# Fitting a minibinder to a putative restriction endonuclease domain

Let's begin with the surface our binder covers. At its centre is an exposed strand of the target, offering backbone groups for hydrogen bonding and side chains for hydrophobic contact. To one side lie a loop and a helix near the N-terminus, and to the other a helical patch from later in the chain. The target is a putative restriction endonuclease domain-containing protein from the Terrabacteria group, possibly just one domain of it.

Here is the target sequence: MAQSALPHGLPTVEEYLEMEETATVRHEYVGGMIYAMVGATKRHNQIGLNIASRLLGAARGGPCRVYASDVKLRASDDAIYYPDVMVACEPEDDPLVEHKPCLVVEVASPSTESIDRREKMLAYRKTPTLQAYLIIAQDERRVERHWRDESGEWRQGEAVGEGFVPIPYPESGLPLAEIYEGL

And here is the starting binder, 68 residues long: MKSKEERKEILRKFVEENKDDPMIRYVFVRKDGRVGVFLNSEYNKAMKAKIKELKDEDTVTLDDLEER

Predicted starting complex, target first:
């Protein structure tokens, strides 16, 4: 028997965070919905490591921190994700959740649906500090890049084959050869 | 979008892989294949209302696996 009024609303971000502390798998939070994350392939993991290794090396001695997969990003008031790699160069007081990334990197899953990718893109475009968002293909040497131009407008493009991906850090960019090294 | 049979298979695999997880009680699979979870029965009515609002009423739940 359905009711017109619910005695308990959807989980808040705070309730999600409390429940996530003891969860056996990671979950993303989007607008009151909680979605279980699927496991990554070895290829997915290797691509993330290649990127994180280069970014971490570039970050040494400077103000930027590099996180891989285990750190939550609160992309908006109602969206929390676990990016495969992210870079944040502004101070952050929260020990568990990052709010101020300049770069987010996602490795595309073969099962990723276009609706899920659109939701993430829209959420990341609302993240005020974010300068670039990358989607790394697993099955070909291709990187989709979204970035803020000098006026603050979002642009998109892609790099394929033997190119470079411009990113806010490091200035030399991210060579596709390094992203896909050993693959 | 995933067919109903594809979503049942996603759910069966998720349940088998996570059979010791207490959160498994309140799971559903949306048309896009994502596995949604709710952590206790208090959210069940809110979940159903949200699914209807999203126009995704043909979700696959554990009840759909118990058709026998």
């Amino acid at each position: 028997m359905a009711q017109s009024a619910l005695p308990h609303g959807l989980p808040t971000v705070e309730e999600y965070l409390e429940m996530e502390e003891t969860a056996t798998v990671r979950h993303e939070y989007v607008g009151g919905m909680i979605y279980a994350m699927v496991g990554a392939t070895k290829r997915h993991n290797q691509i993330g490591l290649n990127i994180a290794s280069r970014l971490l090396g570039a970050a040494r001695g400077g103000p930027c921190r590099v996180y891989a997969s285990d750190v939550k990003l609160r992309a908006s008031d109602d969206a929390i994700y676990y990016p495969d790699v992210m870079v944040a160069c502004e101070p952050e007081d929260d020990p568990l959740v990052e709010h101020k990334p300049c770069l987010v990197v996602e490795v595309a899953s073969p099962s990723t649906e276009s609706i899920d990718r659109r939701e993430k893109m829209l959420a990341y475009r609302k993240t005020p500090t974010l300068q670039a968002y990358l989607i790394i293909a697993q099955d070909e040497r291709r990187v989709e890049r979204h970035w803020r131009d000098e006026s603050g407008e979002w642009r998109q493009g892609e790099a394929v084959g033997e190119g470079f991906v411009p990113i806010p850090y490091p200035e030399s960019g991210l060579p596709l050869a390094e992203i896909y090294e050993g693959l | 979008m995933k067919s109903k049979e594809e979503r049942k298979e996603i759910l069966r695999k998720f349940v088998e892989e996570n059979k010791d997880d207490p959160m498994i009680r309140y799971v559903f699979v949306r048309k896009d294949g994502r596995v949604g979870v709710f952590l206790n029965s208090e959210y069940n009515k809110a979940m159903k209302a949200k699914i209807k609002e999203l126009k995704d009423e043909d979700t696959v739940t554990l009840d759909d696996l118990e058709e026998r």

Every interface we will see is generated by a model, and every effect on binding is a prediction from scoring it, with nothing measured.

At the outset, the binder's Val35 and Val37 form backbone hydrogen bonds with the target's Ala36 and Ile34. The binder's second helix lies by the target's Gly9 and Leu10, while its Arg34 reaches the target's Asp116 and Glu119. Each round makes substitutions in the best binder so far, which we will call the baseline.

## 1. Position 46, in the second helix

We try A46K, and the result is a far poorer predicted binder. The binder's Ala46 rests against the target's Gly9 and Leu10, but with lysine there the model cannot place the binder reliably. A methyl group suits a close approach to a loop, and a long, charged chain probably has too little room. We keep the starting design.

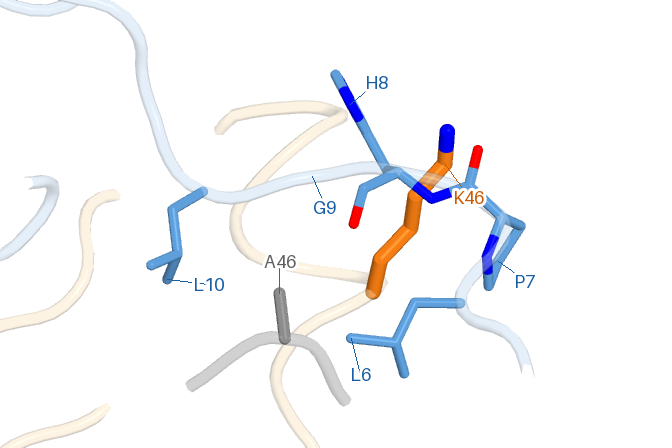
A46K is overlaid on the baseline pose near target Leu6 through Leu10, with the old side chain gray, the new one orange and target residues blue. Throughout, dashed lines are the polar contacts of just the one model drawn; the text goes by what most predictions agree on, which may be fewer bonds.

## 2. Position 58, in a loop

D58G is expected to hurt badly. The binder's Asp58 has no consistent contact with the target, yet the glycine variant finds no dependable binding mode. The contacts don't explain this, though glycine's flexibility may unsettle the binder's own fold. Asp58 stays.

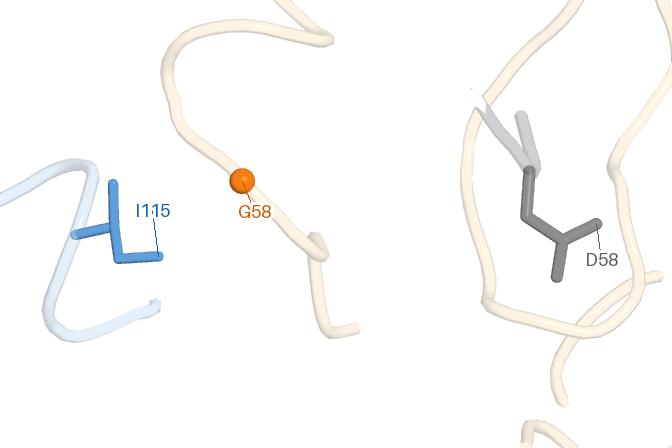
D58G is overlaid on the baseline pose, with target Ile115 drawn.

## 3. Positions 30, 42 and 47

With R30P/E42I/M47S, the modelled interaction gets stronger. The binder's Arg30 had touched and hydrogen-bonded to the target's Tyr35, and proline gives that up. At position 42, glutamate had hydrogen-bonded to the target's His8, whereas isoleucine leans on the target's Pro11, a natural partner for a nonpolar side chain. Position 47 only grazes the target's Leu10, as either methionine or serine.

The whole binder also shifts. Its Phe28 now meets the target's Tyr35, and its Asn44 hydrogen-bonds to the backbone of the target's Gly9. Meanwhile its Arg34 loses the target's Asp116, and its Tyr43 loses the target's Leu10. We cannot credit any one substitution, and all three enter the new baseline.

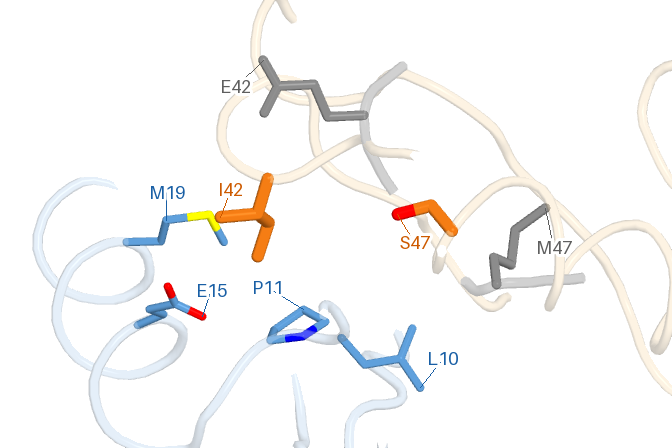
E42I and M47S are shown with the old binder laid onto the new pose, beside target Leu10, Pro11, Glu15 and Met19.

## 4. Position 37, in the second strand

V37N is far inferior by the score. The binder's Val37 meets the target's Ile34 through both backbone hydrogen bonding and side-chain contact, and the asparagine variant has no convincing pose. Asparagine has the same backbone groups, so why should it matter? Valine's branched, nonpolar side chain favors a strand and suits an isoleucine neighbour, while asparagine likely does both jobs poorly. Valine remains.

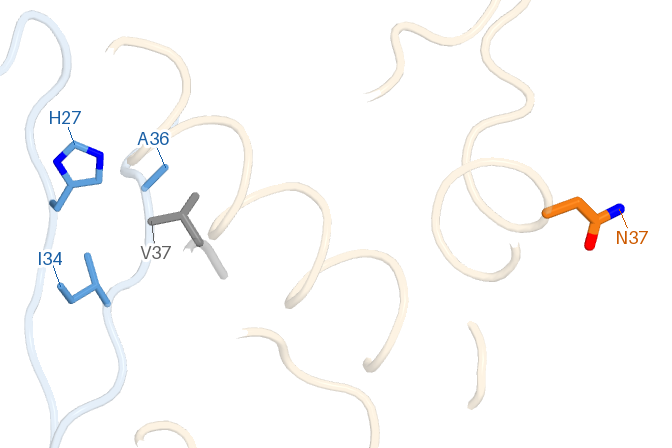
V37N is overlaid on the baseline pose beside target His27, Ile34 and Ala36.

## 5. Position 33, in a loop

G33S is predicted to be very harmful. The binder's Gly33 makes no lasting contact with the target, but with serine the model loses confidence in the complex. Glycine can take backbone angles that other residues resist, so it may shape the loop that presents the binder's Arg34 and Val35. That is an inference the contacts cannot confirm. We retain the glycine.

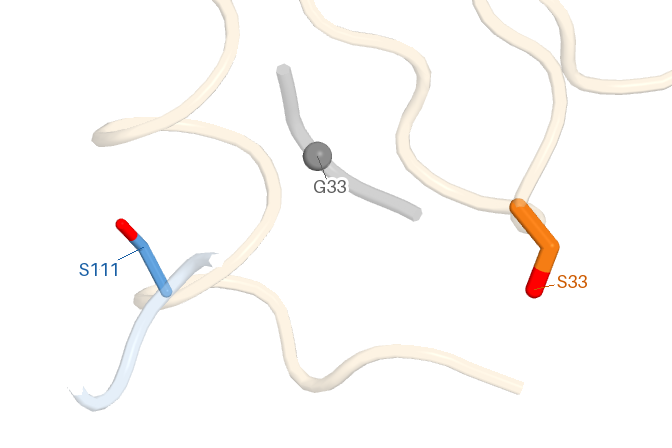
G33S is overlaid on the baseline pose, with target Ser111 drawn.

## 6. Position 21, in a loop

For D21I, the modelled interaction gets weaker. The binder's Asp21 brushes the target's Thr24, and isoleucine brushes both Thr24 and Val25. Perhaps such glancing contact buries too little of a greasy side chain to repay the loss of a polar one. The baseline is unchanged.

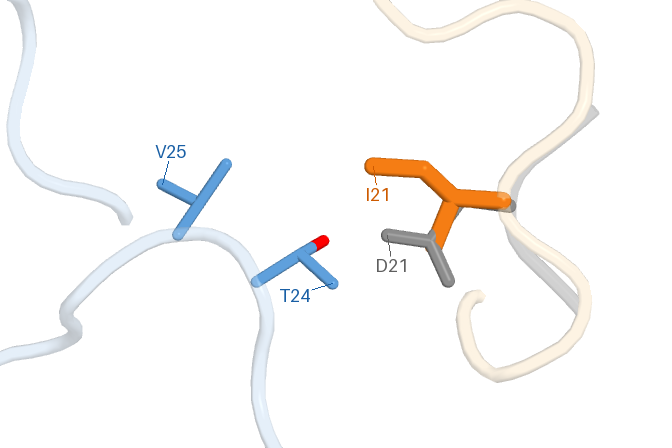
D21I is shown beside target Thr24 and Val25.

## 7. Position 46, in the second helix

A46G is predicted to be harmless, scoring about level with the baseline. The binder's Ala46 sits against the target's Gly9, while glycine only skims the target's His8. Elsewhere, the binder's Arg34 regains its salt bridge to the target's Asp116, and its Lys50 contacts the target's Leu10. Taken with the lysine result, this suggests that smallness matters here more than the methyl group itself. With no clear gain, we keep alanine.

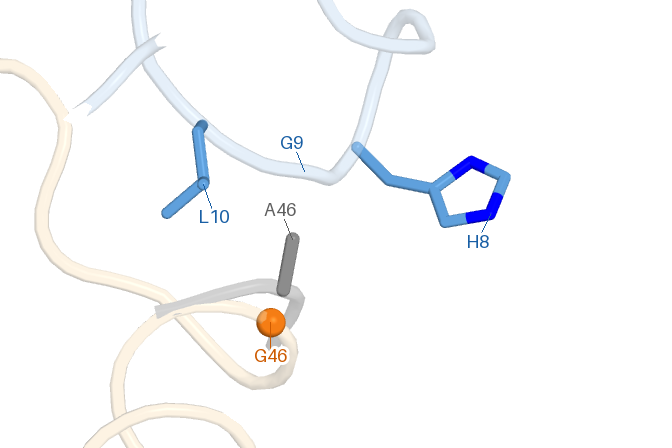
A46G is shown beside target His8, Gly9 and Leu10.

## 8. Positions 34, 36 and 44

R34Y/G36L/N44Q gives a much poorer predicted binder. In the baseline, the binder's Arg34 lies against the target's Tyr35 and forms a salt bridge with its Glu119. The binder's Gly36 passes lightly over the target's Ile34 and Tyr35, and its Asn44 bonds to the backbone of the target's Gly9. The variant cannot be docked with confidence. Lost charge, added bulk at the strand or a longer hydrogen-bonding arm could each be responsible, and we take none of these forward.

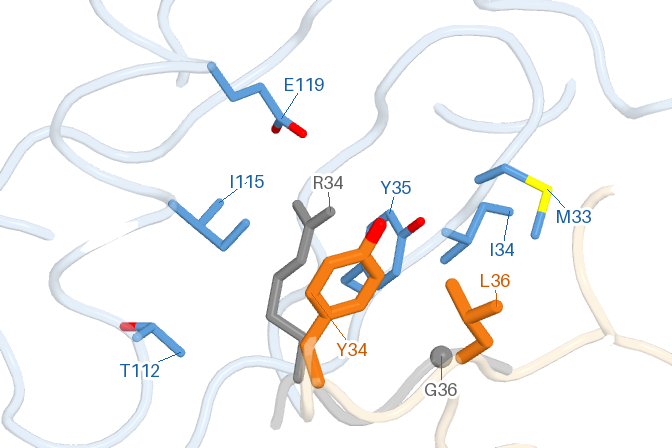
R34Y and G36L are overlaid on the baseline pose near target Met33, Ile34, Tyr35, Thr112, Ile115 and Glu119.

## 9. Positions 46 and 47

A46N/S47L is expected to hurt severely. The binder's Ala46 contacts the target's Gly9 and its Ser47 just reaches the target's Leu10, but the variant settles into no trustworthy arrangement. Crowding at position 46 would fit the lysine and glycine results, although leucine may contribute too. Both substitutions are dropped.

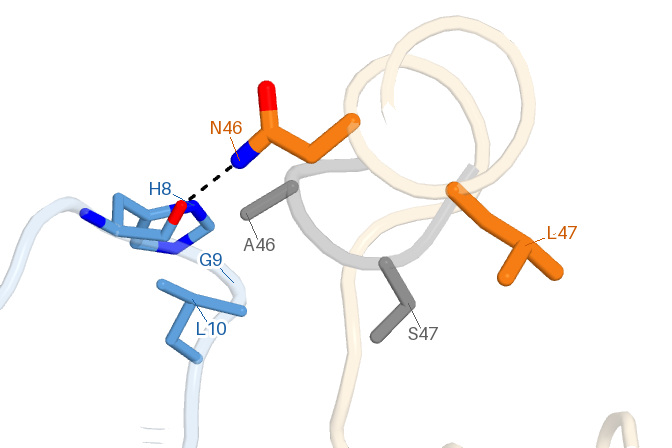
A46N and S47L are shown beside target His8, Gly9 and Leu10.

## 10. Position 39, in the second strand

L39F is superior by the score. The binder's Leu39 nestles against the target's Met19 and Ile34, and phenylalanine keeps both while adding the target's His27. A broad aromatic ring plausibly fills this largely nonpolar patch more completely. The binder's Met23 also picks up the target's Thr22, while its Val37 loses side-chain contact with the target's Ile34 but keeps the backbone bond. Phe39 joins the baseline.

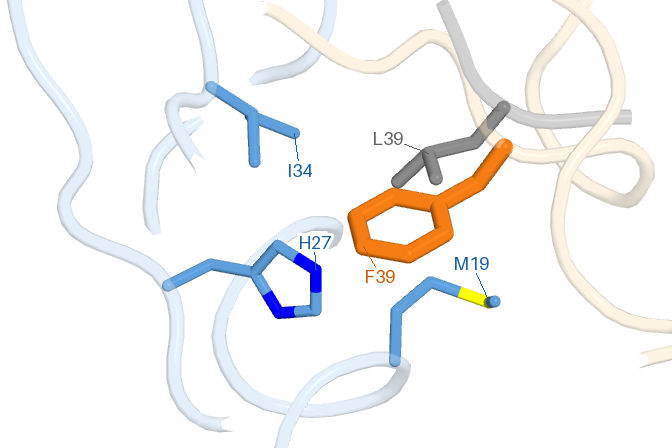
L39F is shown among target Met19, His27 and Ile34.

## 11. Positions 18, 37 and 41

N18R/V37F/S41Y is predicted to be strongly harmful. The binder's Asn18 is in faint contact with the target's Thr24 and Val25, its Ser41 grazes the target's Met19, and its Val37 pairs with the target's Ile34. With all three enlarged, no reliable complex emerges. A ring at position 37 might disturb the strand pairing, but this round cannot isolate it. The baseline stands.

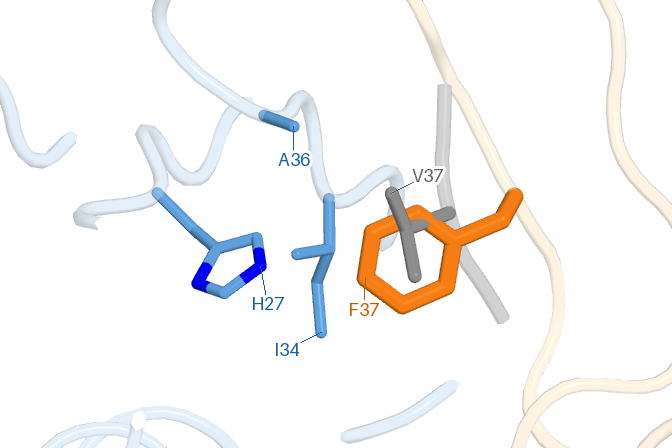
V37F is shown beside target His27, Ile34 and Ala36.

## 12. Position 1, at the N-terminus

M1V leaves the predicted binding essentially unchanged. The binder's Met1 touches the target's Ile115, whereas the shorter valine holds no regular contact, and the binder's Lys2 gains a hydrogen bond to the target's Ser111. Either the two effects offset each other or this chain end contributes little. We stay with methionine.

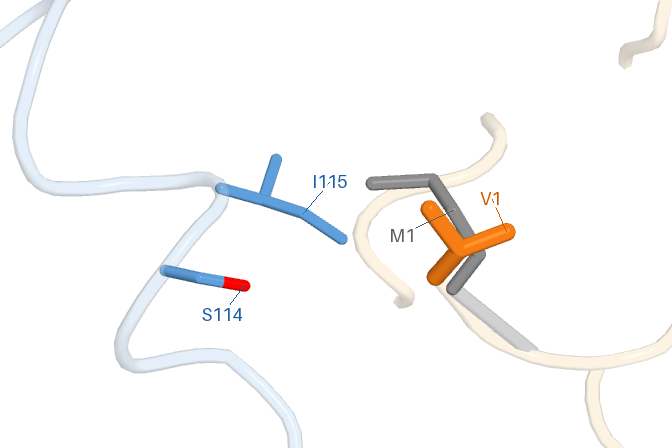
M1V is shown near target Ser114 and Ile115.

## 13. Positions 2 and 66

K2L/E66D makes a better predicted binder. Leucine lies against the target's Ser111, as the binder's Lys2 did, and position 66 has no persistent target contact with either acid. The target's Ile115 changes partners, losing the binder's Met1 and gaining its Arg34. That rearrangement may help, but the contacts offer no clear explanation and cannot separate the two substitutions. We carry both forward.

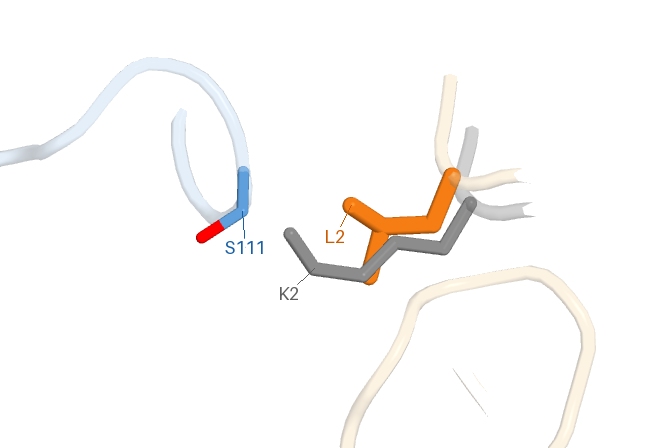
K2L is shown beside target Ser111.

## 14. Position 34, in a loop

With R34D, the modelled interaction gets far weaker. The binder's Arg34 runs along the target's Tyr35 and Ile115 and ends in a salt bridge with its Glu119. The aspartate variant yields no credible pose. It probably loses that long contact surface while bringing a negative charge toward an acidic partner. Tyrosine also removed the positive charge in round 8, but here the position is tested alone. Arginine stays.

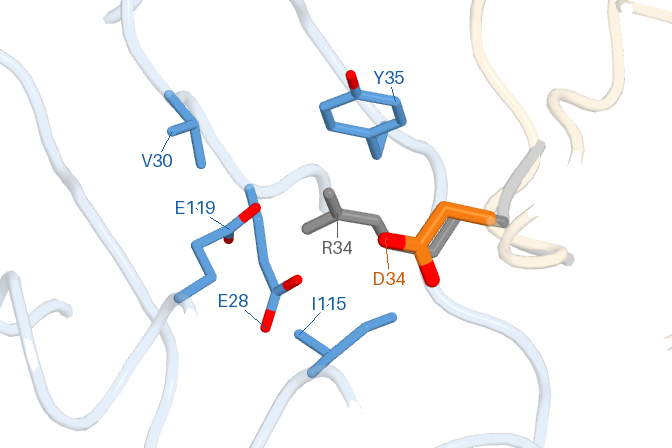
R34D is overlaid on the baseline pose near target Glu28, Val30, Tyr35, Ile115 and Glu119.

## 15. Position 23, in a loop

M23N is predicted to be helpful. In this baseline the binder's Met23 no longer has a stable target contact, and asparagine only just reaches the target's Met19. So light a touch hardly explains the gain, although a small polar residue may suit this loop better. Asn23 is adopted.

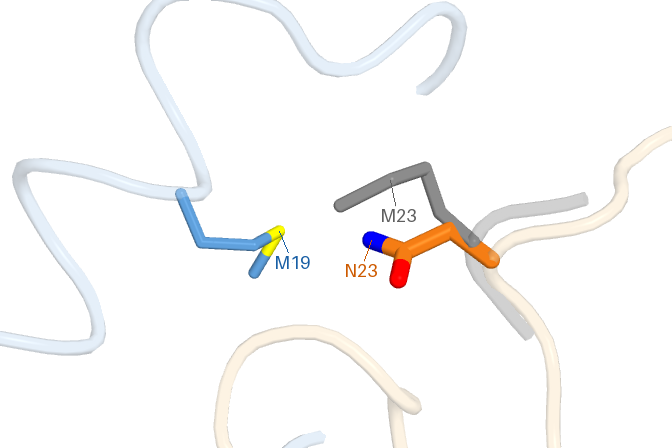
M23N is shown beside target Met19.

## What this target wants from a binder

The best design overall carries K2L/M23N/R30P/L39F/E42I/M47S/E66D. It is a far better predicted binder than the start, and its interface is modelled with confidence.

Here is its sequence: MLSKEERKEILRKFVEENKDDPNIRYVFVPKDGRVGVFFNSIYNKASKAKIKELKDEDTVTLDDLDER

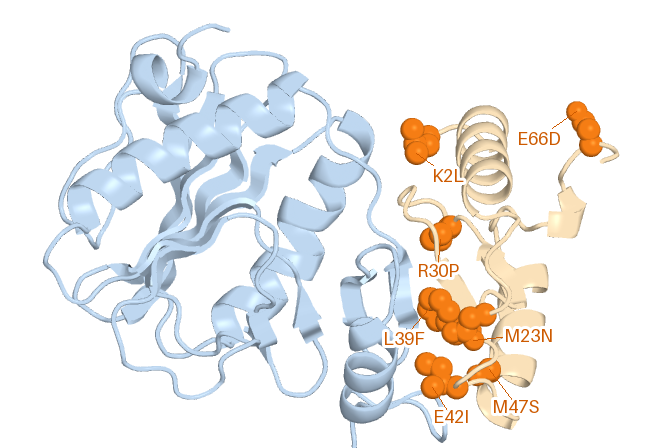
The final complex shows the target in pale blue and the binder in pale orange, with side chains that differ from the start as orange spheres.

At the centre, the predictions favor backbone pairing from the binder's Val35 and Val37 to the target's Ala36 and Ile34, with a compact, strand-forming side chain at 37. They favor an aromatic ring at binder position 39, against the target's Met19, His27 and Ile34. Other rings complete this core, though no round tests them: the binder's Phe14 meets the target's Ala36, its Phe28 the target's Met33 and Tyr35, and its Phe38 the target's Met33.

On one flank, the predictions favor a long, positive side chain at binder position 34, spanning the target's Tyr35 and Ile115 to reach Glu119. On the other, they favor alanine or glycine at binder position 46, by the target's Gly9 and Leu10. The binder's Ile42 against the target's Pro11 and its Asn44 bonded to the target's Gly9 belong to the favored design, but their individual value is unknown.

Finally, the predictions argue against bulk at binder position 46, asparagine at 37, an acid at 34 and isoleucine at 21. They also favor keeping the binder's Gly33 and Asp58, which remind us that a residue with no steady target contact can still matter greatly to the modelled complex.